The binder covered the N-terminal loop and one face of the following helix of UPF0223 protein BCAH187_A4080 from Bacillus cereus, using its own second and fourth helices.

Target sequence: MEYQYPLDYDWSNEEMVTIVKFYEAIEKAYEKGIVREELMGLYRRFKEIVPSKAEEKKIDKEFQEVSGYSIYRAIQKAKEIEEEKLVKM

Starting binder: SEVEEAEEAVEEAEANGTESEILEAFINLIKALRRNPGATRKQFQRLGRRIMKQAKKIKDSIIKKVLKSLAMRLMRIQ

A model of the two together, with the target as the first chain:
């Protein structure tokens, strides 16, 4: 089954593209691994679009409901891997 | 009207636009429809089906996923 990514209709087309790139980065972290700096770079762009911690948690919950993947856990893992280049959940 | 103008922009983008222009046009149509007080659930669902049909033709993987997600959300509107 195909799942729908969480999106906000108030976002621009460029913001939606950025957000989906970030969701793909989280998926890569769980599936094949992703370079730490690529994931964190996309997370910083995500936070520019979604600066509110509360809204971030809401998106994380919705994304986890459809994908089974946790944004929070992936980002925490990335922060712990200071010397390694690959984040793999 | 705003909705009519947005629909014309979608038709133009589908005929002559880049995939990014197609995405932008559909997003603008969604926004126009959401601002229209007369918009019905059936209109949103029909737009979702139209977007899904176009998304299947899109080659850019990110634009395709954005369009599919928007379409599924519109078709889910209750």
């Amino acid at each position: 089954m195909e799942y729908q990514y969480p999106l906000d209709y108030d976002w621009s087309n460029e913001e939606m593209v950025t957000i989906v790139k970030f969701y793909e980065a989280i998926e890569k972290a769980y599936e094949k691994g992703i370079v730490r700096e690529e994931l964190m770079g996309l997370y910083r762009r995500f936070k520019e679009i979604v600066p509110s911690k509360a809204e971030e948690k809401k998106i994380d919950k919705e994304f986890q409901e459809v994908s089974g993947y946790s944004i929070y856990r992936a980002i925490q893992k990335a922060k712990e891997i200071e010397e390694e280049k690959l984040v793999k959940m | 009207s705003e909705v009519e103008e947005a629909e014309e922009a979608v038709e133009e983008a589908e005929a002559n636009g880049t995939e990014s222009e197609i995405l932008e046009a559909f997003i603008n149509l969604i926004k126009a429809l959401r601002r229209n007080p007369g918009a019905t659930r059936k209109q949103f669902q029909r737009l979702g089906r139209r977007i899904m049909k176009q998304a299947k033709k899109i080659k850019d993987s990110i634009i395709k996923k954005v369009l599919k997600s928007l379409a599924m959300r519109l078709m889910r509107i209750q």

All structures here were predicted, and every outcome reflects a computed assessment of the interface, not a measurement. Each mutant was built on the template, meaning the best design so far, and compared with it.

## Leu70Val and Arg73Asn

On binder helix 4, Leu70 lay against target Leu7, Tyr9 and Met16, while Arg73 hydrogen-bonded to target Gln4 and the Leu7 backbone and paired with target Glu62. Replacing both was predicted to be strongly deleterious. Val70 and Asn73 reached only target Tyr9, suggesting that the shorter side chains left the interface underfilled, though their effects were not separated.

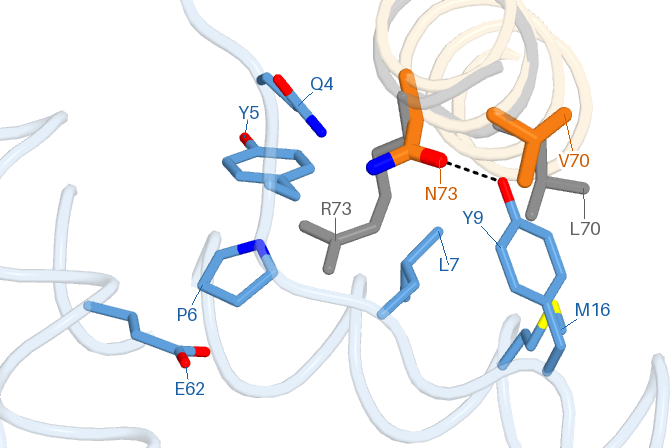
Leu70Val and Arg73Asn, old side chains gray and new orange, with target Gln4, Leu7, Tyr9, Met16 and Glu62 in blue. These views use one predicted model apiece and draw its polar contacts as dashes; some don't hold up in repeat predictions, and the text doesn't count them.

## Glu24Gln and Arg73His

Binder Glu24, on helix 2, rested on target Asn13 and was replaced together with the loop-binding Arg73. The mutant underperformed in silico. Gln24 only grazed Asn13, and His73 kept target Gln4 and found Tyr9 and the Tyr5 backbone, but lost Leu7 and Glu62. Shorter reach may have contributed.

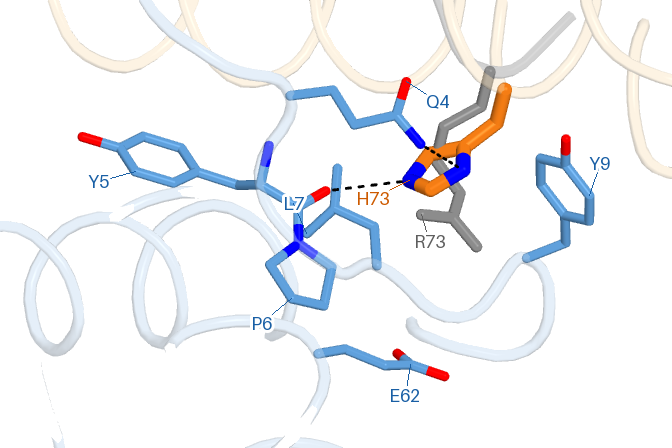
Arg73His with target Gln4, Tyr5, Leu7, Tyr9 and Glu62.

## Ser69Asn

Binder Ser69 nestled against target Tyr5 and Leu7, hydrogen-bonding to the Tyr5 backbone. Asparagine was inferior by the score. It preserved that bond but lost Leu7, perhaps because an amide fitted poorly so close to the loop.

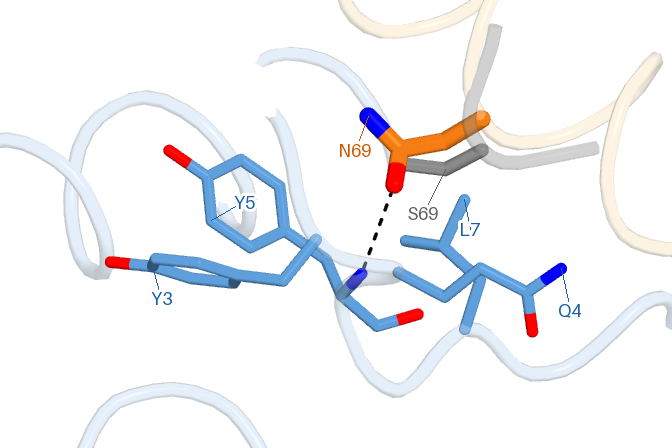
Ser69Asn beside target Gln4, Tyr5 and Leu7.

## Arg76Ser

Near the binder's C-terminus, Arg76 hydrogen-bonded to target Gln4. Serine was predicted to be neutral, so the template stayed. It made no lasting contact, implying that this bond was dispensable.

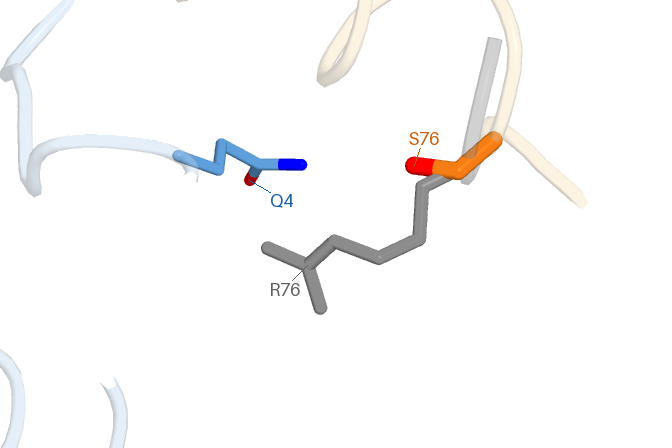
Arg76Ser and target Gln4.

## Ile30Leu and Met72His

Binder Ile30 touched target Tyr9, and Met72 lay over target Tyr3 and Gln4. The double mutant tied with the template. Leu30 retained Tyr9, while His72 held only Gln4. A new salt bridge from binder Arg34 to target Asp10 may have offset the loss.

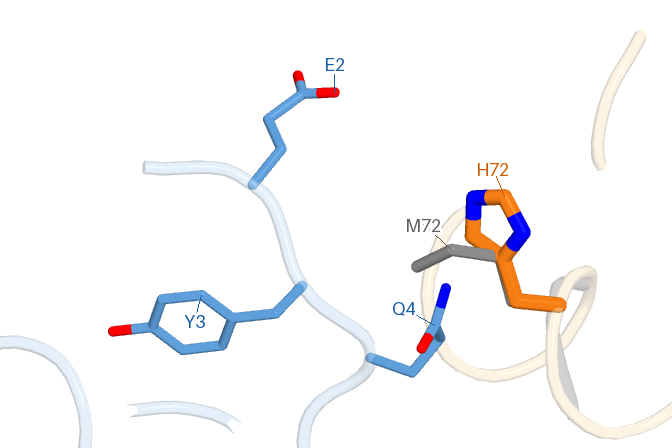
Met72His near target Glu2, Tyr3 and Gln4.

## Lys65Val

Binder Lys65 ran across target Tyr5 and Val20 and formed a salt bridge with target Glu24. Valine made no appreciable difference in silico. It kept Tyr5 and Val20, so nonpolar contact may have mattered more than charge here.

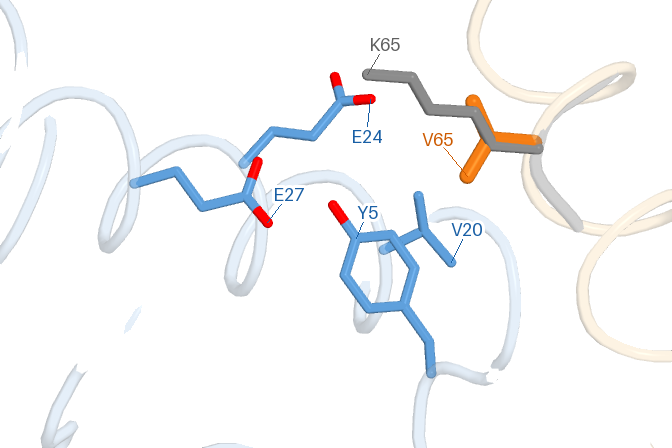
Lys65Val with target Tyr5, Val20 and Glu24.

## Ser20Asn and Val66Leu

Binder Ser20 brushed target Asn13, while Val66 sat on target Met16, Val17 and Val20. Together the substitutions were predicted to be neutral. Asn20 made no stable contact. Leu66 added target Leu7, but binder Leu23 and Lys65 lost packing, possibly cancelling the gain.

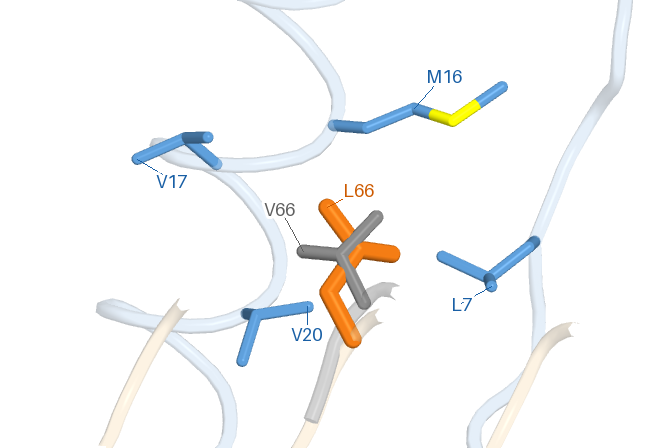
Val66Leu among target Leu7, Met16, Val17 and Val20.

## Ile62Trp and Lys65Val

Binder Ile62 met Val17, Val20 and Lys21 of the target helix, a turn from the Lys65 salt bridge. This mutant was far inferior by the score. Trp62 spread onto target Glu24 and Val65 kept target Tyr5 and Val20, but binder Lys31 and Ser69 lost their bonds to the target backbone. Since Lys65Val alone had been neutral, the bulky indole probably unsettled the fit.

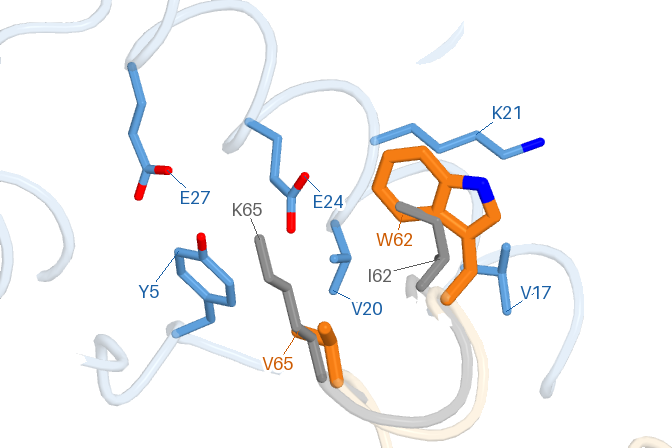
Ile62Trp and Lys65Val with target Tyr5, Val17, Val20, Lys21 and Glu24.

## Arg34Trp

Arg34, on binder helix 2, leaned on target Tyr9. Tryptophan was predicted to be deleterious. It still touched Tyr9, and the losses were distant, including the salt bridge from binder Lys68 to target Glu2. The local contacts offered no explanation.

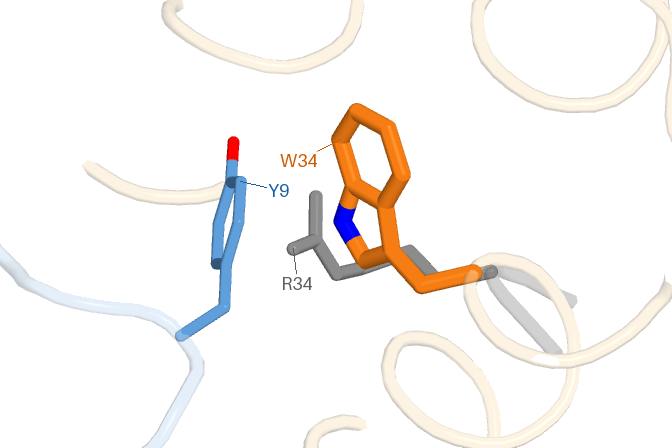
Arg34Trp beside target Tyr9.

## Leu70Phe

Binder Leu70 occupied the hydrophobic patch of target Leu7, Tyr9 and Met16. Phenylalanine matched the template by the score and was not retained. The ring met the same residues while helix 2 contacts shifted, so the patch apparently tolerated extra bulk without rewarding it.

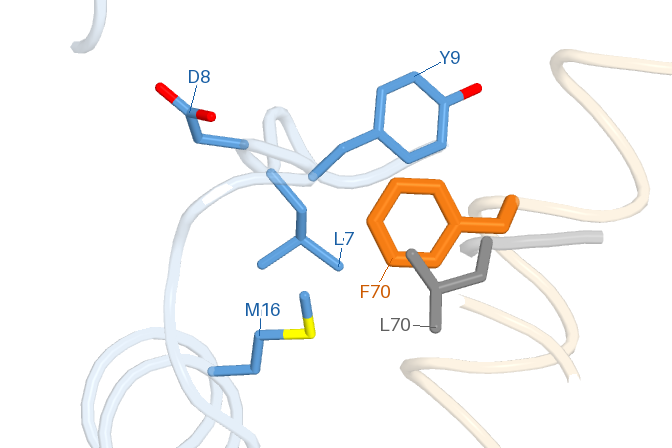
Leu70Phe against target Leu7, Tyr9 and Met16.

## Arg73Met

Binder Arg73 made polar links to target Gln4, Glu62 and the Leu7 backbone. The methionine mutant outperformed the starting design in silico and became the template. Met73 gave up those links and settled against target Gln4, Leu7 and Tyr9. A long, flexible, nonpolar chain probably suited this surface, reaching Leu7 as asparagine and histidine had not, without the cost of desolvating a charge.

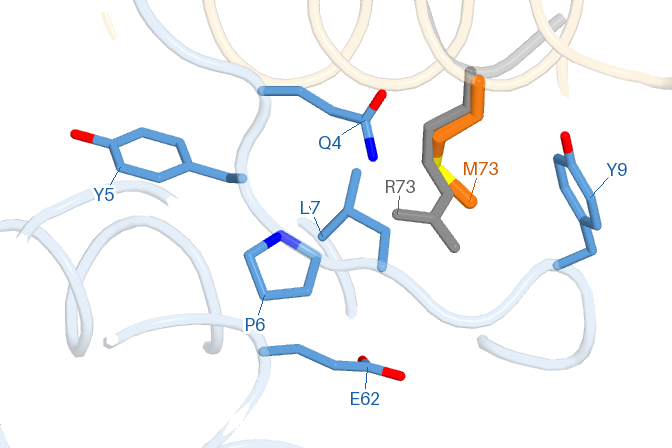
Arg73Met with target Gln4, Leu7, Tyr9 and Glu62.

## Ser20Gln and Ile62Thr

In this template, binder Ser20 skimmed target Asn13, and Ile62 touched target Val17, Val20, Lys21 and Glu24. The pair was predicted to be slightly beneficial, and both were carried forward. Gln20 remained marginal, while Thr62 kept the valines and hydrogen-bonded to target Glu24. A hydroxyl plausibly suited that polar edge, but neither substitution could be credited alone.

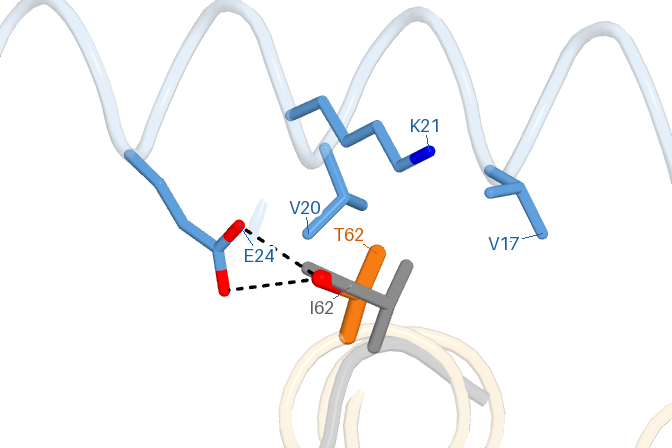
Ile62Thr facing target Val17, Val20, Lys21 and Glu24.

## Leu23His and Leu70Phe

Binder Leu23 contacted target Asn13, and Leu70 filled the hydrophobic patch. Their joint replacement underperformed badly in silico. Both new residues kept their partners, yet binder Lys31, Val66 and Met73 lost target Trp11, Val17 and Leu7, respectively. Phe70 had been tolerated in an earlier template, so the polar histidine, or the combination, was the likelier cause.

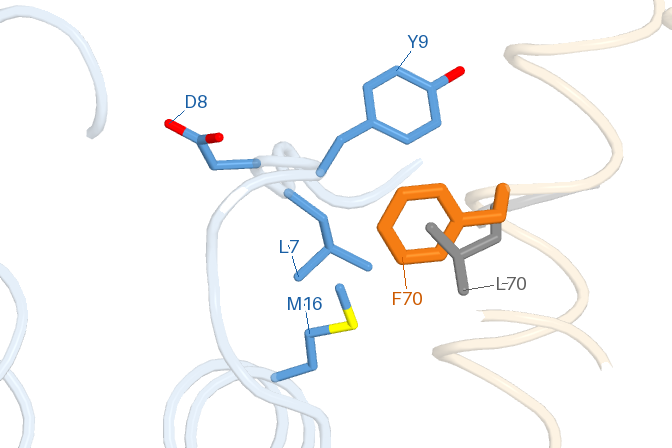
Leu70Phe with target Leu7, Asp8, Tyr9 and Met16.

## Ile27Val

Ile27, on binder helix 2, pressed on target Asn13 and Met16. Valine was slightly superior by the score and entered the template. It held the same partners, and binder Lys31 gained hydrogen bonds to the backbone of target Tyr9 and Asp10. Trimming the side chain may have let the loop approach more closely.

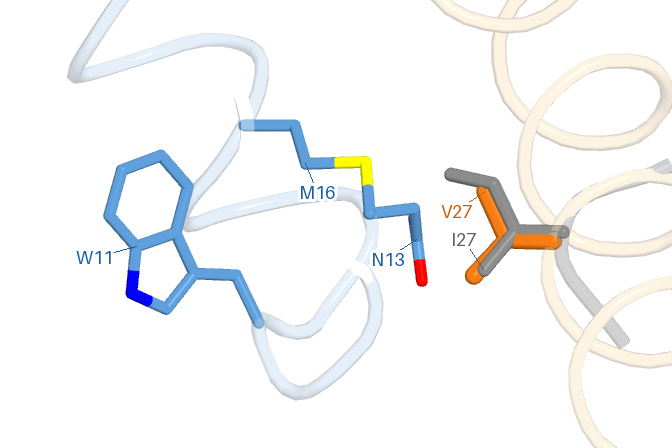
Ile27Val near target Trp11, Asn13 and Met16.

## Arg76Glu

Binder Arg76 still hydrogen-bonded to target Gln4. Reversing the charge was predicted to be neutral, leaving the template unchanged. Glu76 also bonded to Gln4, whose amide can donate or accept. As with serine, the position seemed permissive.

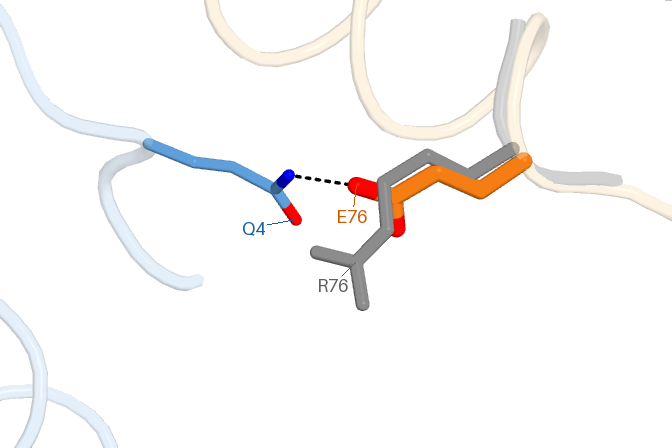
Arg76Glu and target Gln4.

## Thr62Ile

Binder Thr62 touched target Val17 and Val20 and hydrogen-bonded to target Glu24. The reversion drew level in silico, so threonine stayed. Ile62 traded the bond for packing against target Lys21 and Glu24, apparently an even exchange, which cast doubt on threonine as the source of the earlier small gain.

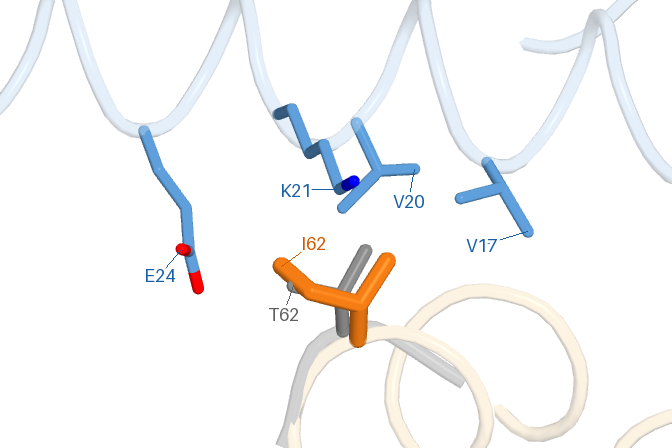
Thr62Ile facing target Val17, Val20, Lys21 and Glu24.

## Val10Ala and Glu24Lys

Val10, on binder helix 1, had no persistent target contact, while binder Glu24 lay on target Asn13. The mutant was equivalent by the score and was not adopted. Ala10 stayed out of the interface and Lys24 still met Asn13, suggesting that the sign of this charge mattered little.

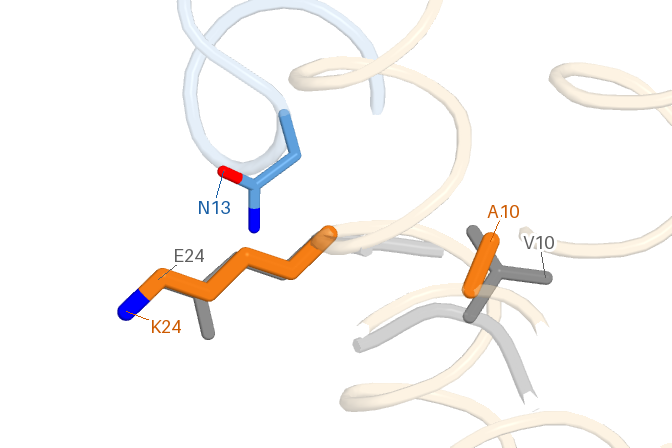
Val10Ala and Glu24Lys, shown with target Asn13.

## What the predictions favored

The best design carried Ser20Gln, Ile27Val, Ile62Thr and Arg73Met. It far outperformed the starting binder in silico, and its interface was predicted with confidence.

Final binder: SEVEEAEEAVEEAEANGTEQEILEAFVNLIKALRRNPGATRKQFQRLGRRIMKQAKKIKDSTIKKVLKSLAMMLMRIQ

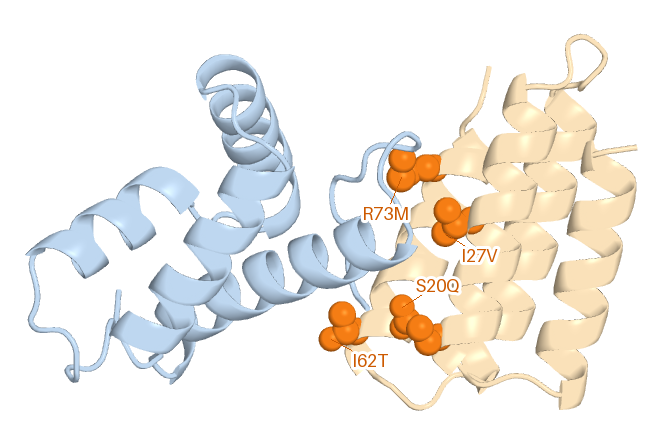
The final complex, target pale blue and binder pale orange, with substituted side chains as orange spheres.

The predictions favored nonpolar cover for target Leu7, Tyr9 and Met16: methionine at binder position 73, the clearest single gain, beside leucine or phenylalanine at 70, with valine or leucine at 66 on the target helix. Around this core, a small Ser69 and a long Lys31 hydrogen-bonded to the target's loop backbone. Binder helix 2 did best with Leu23, a compact Val27 and Arg34, and position 62 accepted threonine or isoleucine. Charge appeared to matter little at binder positions 24, 65 and 76.

The predictions disfavored asparagine at binder position 69 and tryptophan at 34. On the less direct evidence of double mutants, they also argued against shortening 70 and 73, histidine at 23 and tryptophan at 62.